# Shaping a minibinder for nitrilotriacetate monooxygenase component B

The target is nitrilotriacetate monooxygenase component B. Its site spans helices, strands and loops, mixing hydrophobic side chains with polar and positively charged ones.

Target sequence: MSMSMIAEDTLMCDSPWGHTEFESKTLRNLLGCYPTGVAVVTTRTADGRDVGVTINSFASLSLDPPLVLWSLVNHSPNLAVFRDCQHFTINILGKDHQELAMRFANPRIENKFEDVAIHITPEGIPALHGAIATLVCENHKQDHIGDHLLMVGHVRRIGSETGKPLVFHSGAFTALHEAR

Starting minibinder, 93 residues long: GQYVSLNKLLEFELFPDGKLHIWPQYGGIIPIKFEEKVETPEEAKEILYEIVKHFPEEVQKKFVKVAKEYLKKGELDDFTEEVLKELVEELEN

Here is the predicted structure of the unmutated complex.
Amino acid sequence: MSMSMIAEDTLMCDSPWGHTEFESKTLRNLLGCYPTGVAVVTTRTADGRDVGVTINSFASLSLDPPLVLWSLVNHSPNLAVFRDCQHFTINILGKDHQELAMRFANPRIENKFEDVAIHITPEGIPALHGAIATLVCENHKQDHIGDHLLMVGHVRRIGSETGKPLVFHSGAFTALHEAR
Amino acid sequence: GQYVSLNKLLEFELFPDGKLHIWPQYGGIIPIKFEEKVETPEEAKEILYEIVKHFPEEVQKKFVKVAKEYLKKGELDDFTEEVLKELVEELEN
């Protein structure tokens, strides 16, 4: 046993700040302190079925090439669809889209696209009408990391509309305060 | 309220006044919370079953295993205990 291993154990004292053992609920609550936007990722299966899922894991990755990322839990019913699709659309939601965000986050809703306004991109997949930003991506790379599949999209087509974003913070939807 | 985590993929908290808060791990790491109001254990069980039935069967079996561990430990209030008993019965039948 090396002295560095013993010294690290001695120096790793728990304190009111800096815990090394914690429950998943505690970690989730701390992660919720970081506000995110809200997006719905949409695609179409080979047999023509539209699929969508609400996420808060979207982030930018690269400008050259233009890459974005998001993640999906390994046990999601939608995992195989998004793993195997050639393209997906990231639909960034506006402040008035809380009901739409809830719809695509709700596993109890079977016909998620019923009465949802969409258009079909040239790549043949749905995009949600009224999204404040739309990123049509090639499915570029995936990596199984922990209990999620990390998805990298190569952005091929973009669109935008004027609107303020829907925000997710501490497990709840909110919006940005008017700066002026 | 009494918090239950079924394999970290479905978490819920059931309150004595019938509030039911549910966090299904369906998209990202921080799940979106759903709020329901129930009056009976059967109502709560039906809501939870409608979520659980959409997970793969091997995941459903893990939910049953974890629910039985909660029931064996005996630390749940009566309302939550009955909900888990009914959920286990539904998933095993």
């Amino acid at each position: 046993m090396s002295m560095s291993m013993i010294a690290e154990d001695t120096l790793m004292c728990d304190s009111p700040w800096g815990h090394t053992e914690f429950e998943s609920k505690t970690l989730r609550n701390l992660l919720g302190c970081y506000p995110t936007g809200v997006a719905v990722v949409t695609t179409r299966t080979a047999d023509g079925r539209d699929v969508g899922v609400t996420i808060n894991s979207f982030a930018s990755l690269s400008l050259d090439p233009p890459l974005v990322l998001w993640s999906l839990v390994n046990h999601s019913p939608n995992l195989a669809v998004f793993r195997d699709c050639q393209h997906f659309t990231i639909n960034i939601l506006g402040k008035d889209h809380q009901e739409l965000a809830m719809r695509f986050a709700n596993p109890r809703i079977e016909n998620k696209f019923e009465d949802v306004a969409i258009h079909i991109t040239p790549e043949g997949i749905p995009a949600l009408h009224g999204a404040i930003a739309t990123l049509v991506c090639e499915n570029h790379k995936q990596d199984h990391i922990g209990d999620h599949l990390l998805m990298v999209g190569h952005v091929r087509r973009i669109g935008s509309e004027t609107g303020k974003p829907l925000v997710f913070h501490s497990g709840a939807f909110t919006a940005l305060h008017e700066a002026r | 309220g009494q918090y239950v985590s079924l394999n970290k993929l479905l978490e819920f908290e059931l309150f004595p006044d019938g509030k039911l808060h549910i966090w299904p791990q369906y998209g990202g790491i921080i799940p979106i919370k759903f709020e329901e109001k129930v009056e009976t254990p059967e109502e709560a069980k039906e809501i939870l079953y409608e979520i659980v039935k959409h997970f793969p069967e091997e995941v459903q079996k893990k939910f049953v295993k974890v629910a039985k561990e909660y029931l064996k430990k005996g630390e749940l209030d009566d309302f939550t205990e009955e909900v888990l008993k009914e959920l286990v019965e539904e998933l095993e039948n």

Every structure and binding outcome here is a computer prediction, with nothing measured at the bench. Each design edits the incumbent, the best binder so far. Target residues are always marked as such, and all others belong to the binder.

## 1. What does L9→V/I29→N do?

Both residues sit in loops, L9 against target H75 and I29 against target H148. Predicted affinity is higher, and this becomes the incumbent. V9 keeps its partner, N29 moves to target S57, and W23 picks up target R28. A polar amide may suit the surroundings of position 29, though either edit could be responsible.

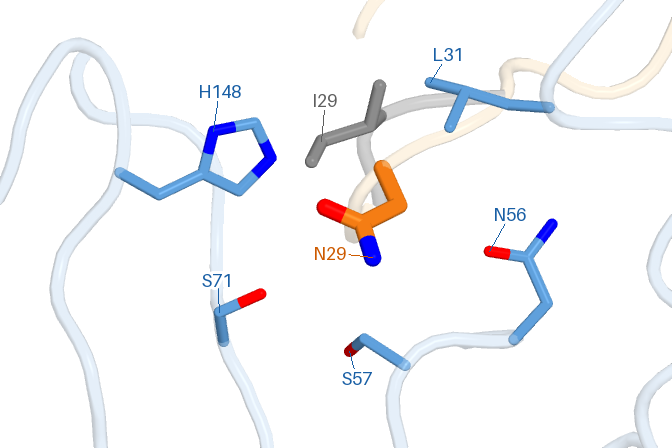
I29→N beside target N56, S57 and H148, with the old side chain gray, the new one orange and target residues blue. The close-ups each come from a single predicted structure, whose polar contacts are dashed; the discussion ignores those that don't recur across predictions.

## 2. How does I47→E/I51→H fare?

In the first helix, I47 grazes target R108, while I51 rests on target P107 and R108. The pair is predicted to weaken binding greatly and is dropped. Both replacements only brush the arginine, and position 51 loses the proline, suggesting that useful hydrophobic packing is gone.

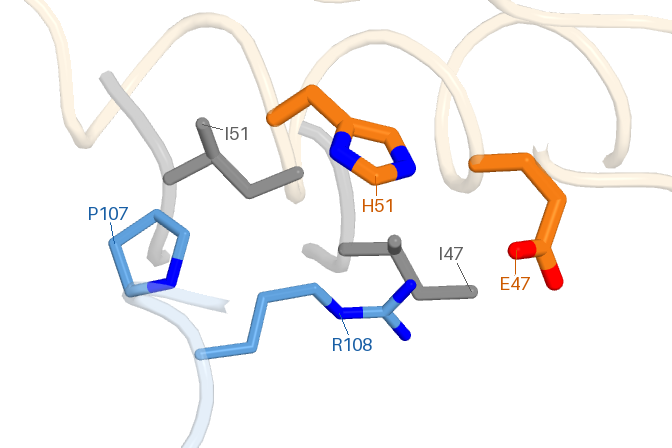
I47→E/I51→H beside target P107 and R108.

## 3. What comes of Q25→L/Y26→W?

Strand residue Q25 touches target V73. Loop residue Y26 lies among target V53, P77, A105 and P107, hydrogen bonding to target S76 and K112. Predicted affinity is lower. L25 adds target H75, but W26 keeps only the prolines and loses the hydrogen bonds, perhaps because its larger ring fits poorly.

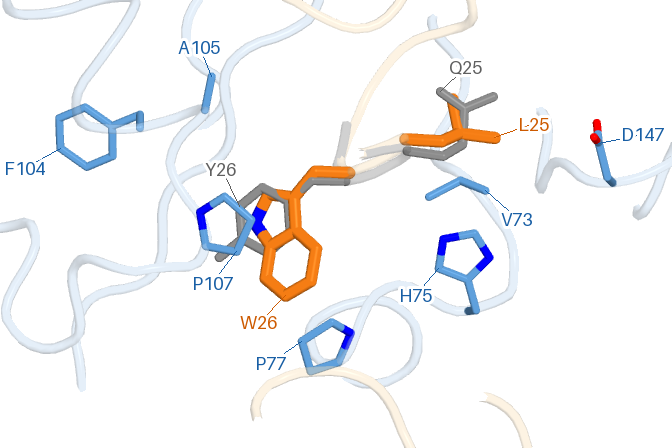
Q25→L/Y26→W among target V73, H75, P77 and P107.

## 4. What about E11→A/I51→W?

E11, on the second strand, forms a salt bridge with target R28, and I51 covers target P107 and R108. By the model, this design is far less likely to bind. W51 keeps those partners and adds target N106, while A11 has no lasting contact. The missing salt bridge, the extra bulk or both could be to blame.

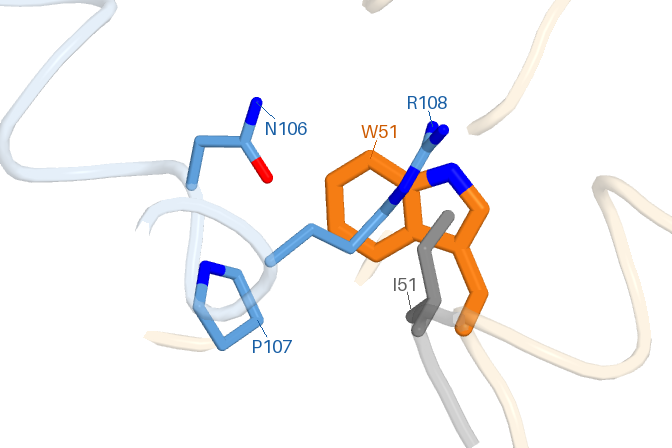
I51→W beside target N106, P107 and R108.

## 5. Where does K33→Y/H54→Y lead?

Strand residue K33 skims target M102. Helix residue H54 touches target E110 and hydrogen bonds to the backbone of target P107. The edits are predicted to weaken binding. Y33 stays peripheral, and Y54 meets target P77 and P107 without the hydrogen bond, which may be a poor trade.

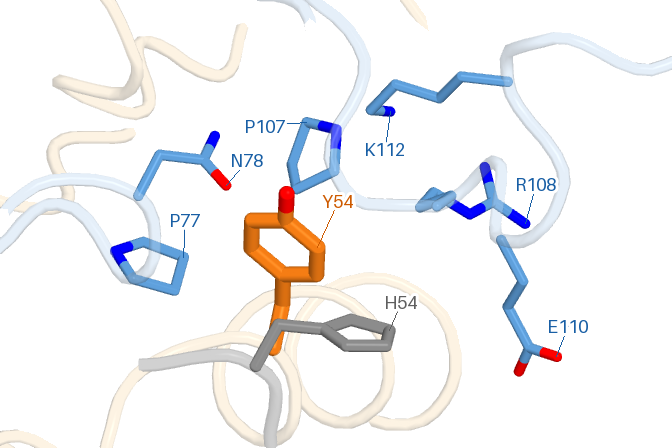
H54→Y near target P77, P107 and E110.

## 6. What happens with F34→V/E50→H?

F34, on the fourth strand, lies across target M102, A105 and N106, and helix residue E50 leans on target R108. Predicted affinity is far lower. The model cannot place this binder reliably, so there are no new contacts to interpret. Losing the phenyl ring is one plausible cause.

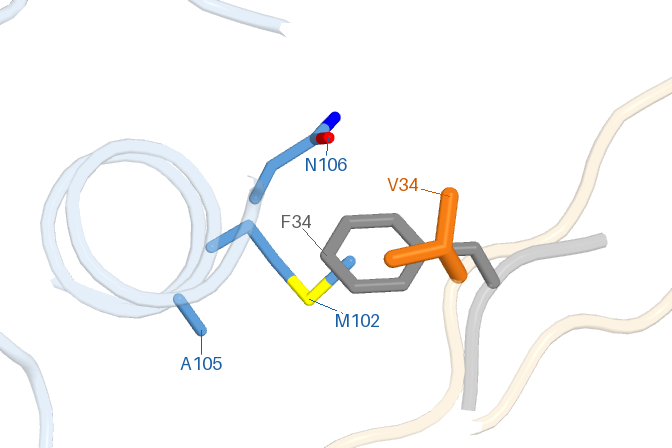
F34→V with target M102, A105 and N106.

## 7. How does V4→P/N29→E play out?

V4, on the first strand, has no regular partner, while N29 touches target S57. The model finds binding much less likely. The binder shifts, with P4 meeting target M3 and E29 lying among target V53, I55, L72 and V73. A charge among hydrophobic residues may be costly despite new hydrogen bonds, and proline may distort the strand.

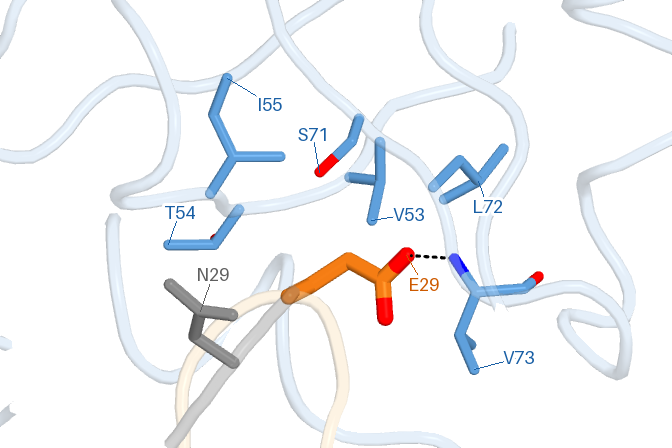
N29→E among target V53, I55, L72 and V73, with the old binder laid onto the new pose.

## 8. What follows from Y26→T/I32→V?

Y26 reaches from target V53 to target K112, and strand residue I32 nestles against target M102, A105, F168 and F173. Predicted affinity falls. T26 hydrogen bonds to the backbone of target A105 but gives up most of tyrosine's contacts, and V32 loses target F168. Both replacements may simply be too short.

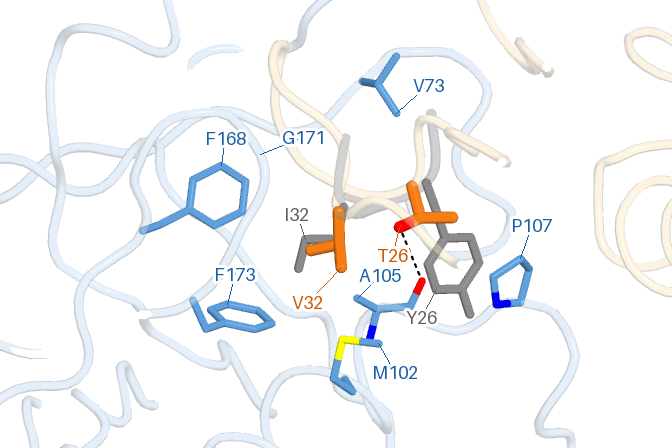
Y26→T/I32→V near target A105, P107, F168 and F173.

## 9. What does Q25→Y/Y26→S change?

Q25 rests on target V73, and Y26 supplies broad packing plus hydrogen bonds to target S76 and K112. This design is less likely to bind, by the model. Both new residues merely graze target V73, and G27 loses its backbone bond to that valine, so the loop seems less firmly seated.

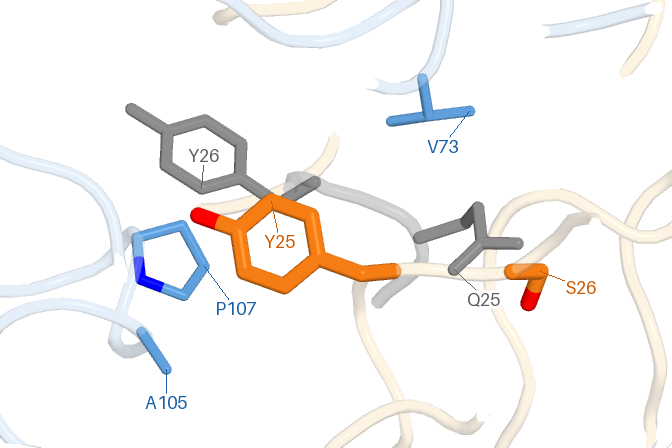
Q25→Y/Y26→S near target V73, A105 and P107, with the old binder overlaid on the new pose.

## 10. How does V9→S/F34→Y compare?

V9 contacts target H75, and F34 covers target M102, A105 and N106. Binding is predicted to weaken. Y34 adds hydrogen bonds to the backbone of that patch, but S9 nearly lets go of the histidine, and Y26 loses its hydrogen bonds. The gains apparently do not cover the losses.

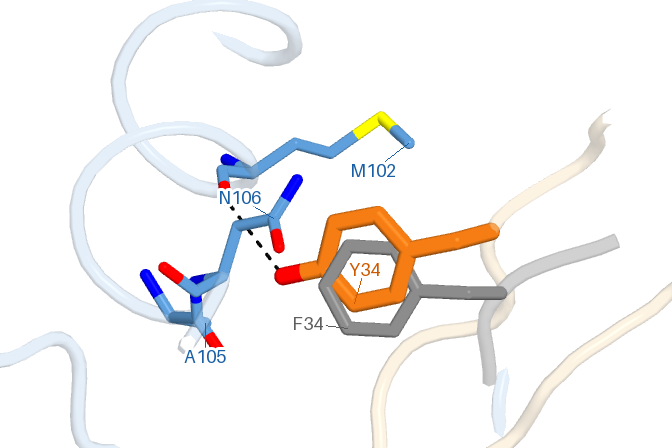
F34→Y beside target M102, A105 and N106.

## 11. What is the effect of I47→E/P56→L?

I47 lightly touches target R108, as loop residue P56 does target H75. Predicted affinity drops sharply. E47 forms a salt bridge with the arginine, while L56 has no stable partner. These contacts hardly explain so large a drop, and the original residues may instead support the binder's own fold.

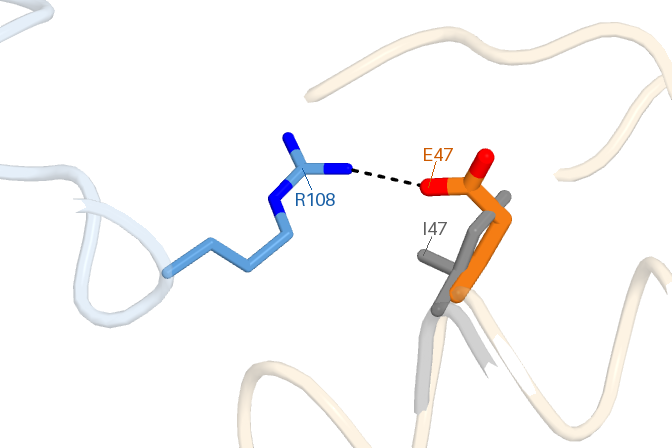
I47→E beside target R108.

## 12. What comes of K8→E/Y26→E?

Loop residue K8 brushes target S24, and Y26 still spreads over target V53, P77, A105, P107 and K112. The edits are predicted to strengthen binding, and both join the incumbent.

E8 hydrogen bonds to target S24 and, through its backbone, to target R28. E26 bonds to target S76 and N78 and pairs backbones with target V73, while G27 now bonds to target N56 and S57. Glutamate's reach and hydrogen bond acceptors may reseat the loop, although its effect cannot be separated from that of E8.

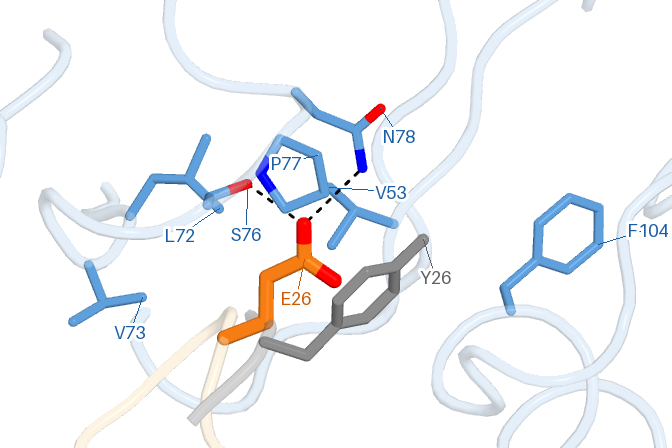
Y26→E among target V53, V73, S76 and N78.

## 13. What about P24→V/N29→Q?

Strand residue P24 sits on target P107, and the backbone of N29 now hydrogen bonds to target R28. Binding is more likely, by the model, making this the incumbent. V24 keeps the proline contact, Q29 hydrogen bonds to target S71 and H148, and the backbone of G28 also bonds to that histidine. Glutamine's extra carbon probably brings its amide within reach, though V24 may contribute too.

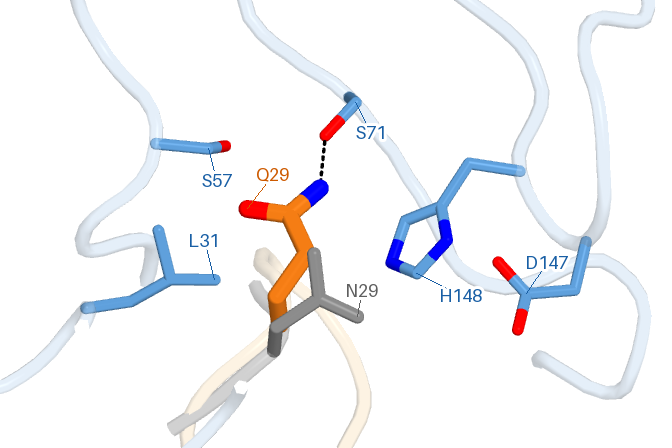
N29→Q near target S57, S71 and H148.

## 14. How does Y3→E/E26→S fare?

Y3, on the first strand, lies against target K25, while E26 bonds to target V73, S76 and N78. Predicted affinity is much lower. E3 gains a salt bridge to the lysine, but S26 touches only target A105, and G27 loses its backbone pairing with target N56 and S57. Serine seems too short to sustain the loop's network.

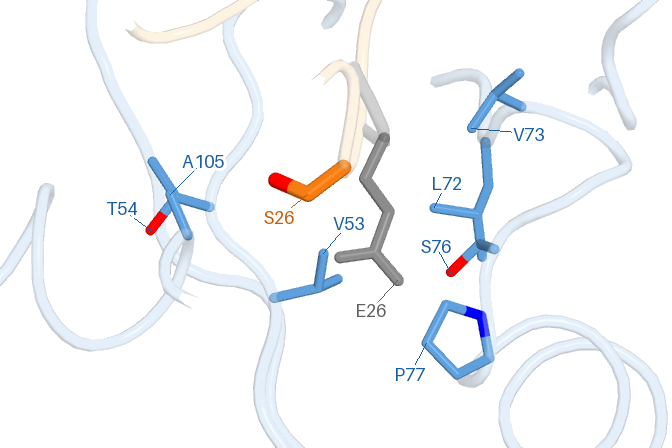
E26→S near target V53, V73, S76 and A105.

## 15. Where does K33→Q/F34→Y lead?

K33 only just reaches target M102, and F34 rests on target M102, A105 and N106. The model predicts far weaker binding. Q33 makes only glancing contacts, while Y34 hydrogen bonds to target N106 but loses target A105. Tyrosine has now lost ground alongside different edits, hinting that this patch prefers a ring without a hydroxyl.

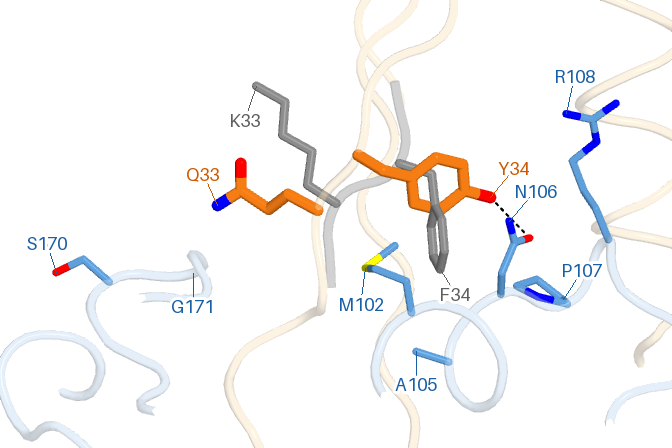
K33→Q/F34→Y near target M102, A105, N106 and G171.

## 16. What happens with E11→A/I30→Q?

E11 pairs with target R28. Loop residue I30 presses on target L31 and F168, its backbone bonding to target N56. This design is much less likely to bind, by the model. The salt bridge disappears, and Q30 bonds to the backbone of target R28 but leaves target L31 and N56. Either the lost charge or an amide on a hydrophobic patch could account for the result.

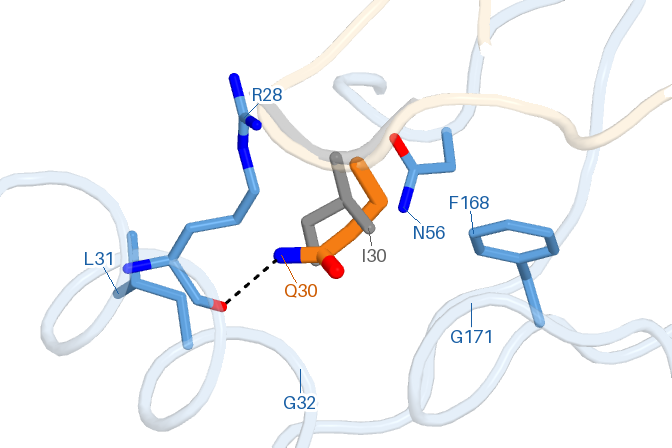
I30→Q among target R28, L31, N56 and F168.

## 17. What does Y3→E/K33→W do?

Y3 leans on target K25, and K33 sits at the fringe of target M102. Predicted affinity falls steeply. E3 again forms a salt bridge with the lysine, W33 finds no steady partner, and Q29 loses its packing against target H148. A charge pair competing with water may be worth less than tyrosine's packing, though W33 could also be costly.

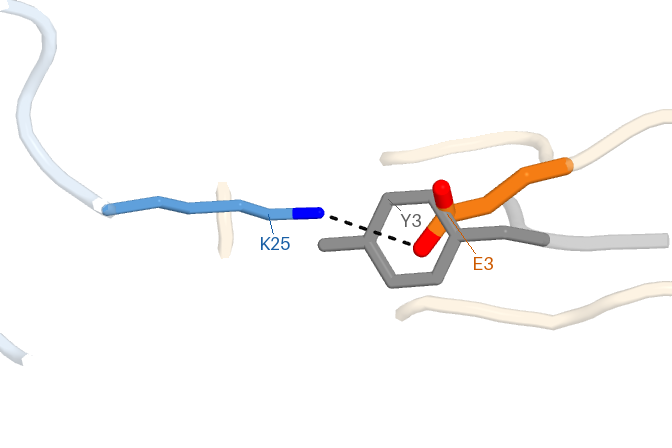
Y3→E beside target K25.

## 18. How does F34→W/V59→Q compare?

F34 spans target M102, A105 and N106, while V59, in the second helix, touches target H75. The pair is predicted to weaken binding substantially. Q59 keeps the histidine, but W34 trades target M102 and A105 for target P107, suggesting that it is too large for phenylalanine's place.

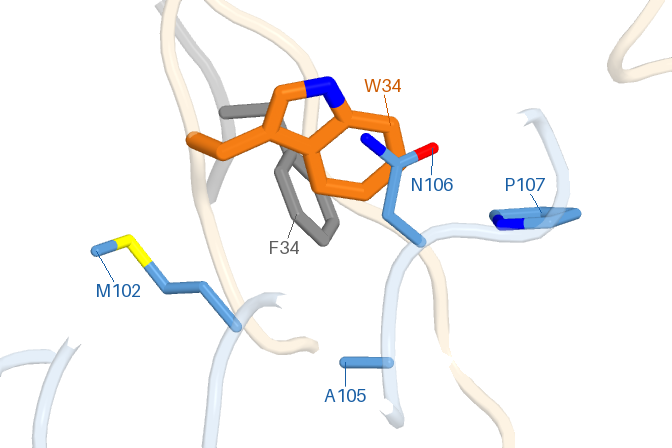
F34→W near target M102, A105, N106 and P107.

## What this target wants from a binder

Design 13 is the best overall. It carries K8→E/L9→V/P24→V/Y26→E/I29→Q, its interface is modelled with confidence, and its predicted affinity is far higher than the starting binder's.

Final sequence: GQYVSLNEVLEFELFPDGKLHIWVQEGGQIPIKFEEKVETPEEAKEILYEIVKHFPEEVQKKFVKVAKEYLKKGELDDFTEEVLKELVEELEN

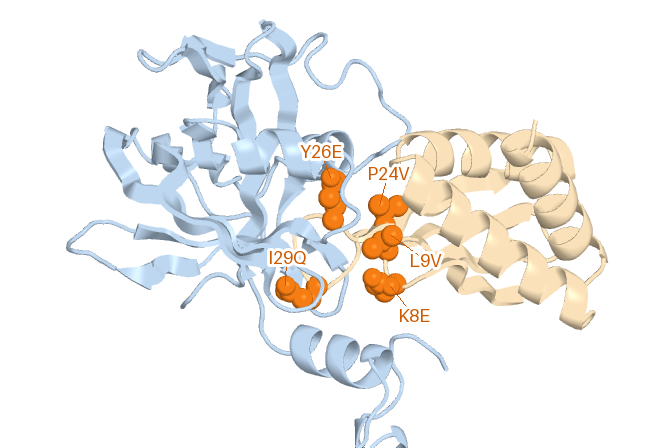
The final complex, with the target pale blue, the binder pale orange and side chains that differ from the start as orange spheres.

Because the edits come in pairs, preferences at single positions remain inferences. In the central loop, the predictions favor polar side chains with reach: glutamate at 26 for target S76 and N78, and neutral glutamine at 29 for target S71 and H148. Between them, G27 and G28 supply backbone hydrogen bonds.

Around that loop, they favor hydrophobic residues of matching size: I30 on target L31 and F168, I32 on target F168 and F173, F34 on target M102 and A105, and V24 and I51 on target P107. They also favor keeping E11 paired with target R28 and Y3 against target K25.

The predictions argue against serine, threonine or tryptophan at 26, glutamate at 29, and valine, tyrosine or tryptophan at 34. They also discourage trading packing for charge: glutamate at 3 or 47 can form a new salt bridge, yet every design carrying either has far lower predicted affinity.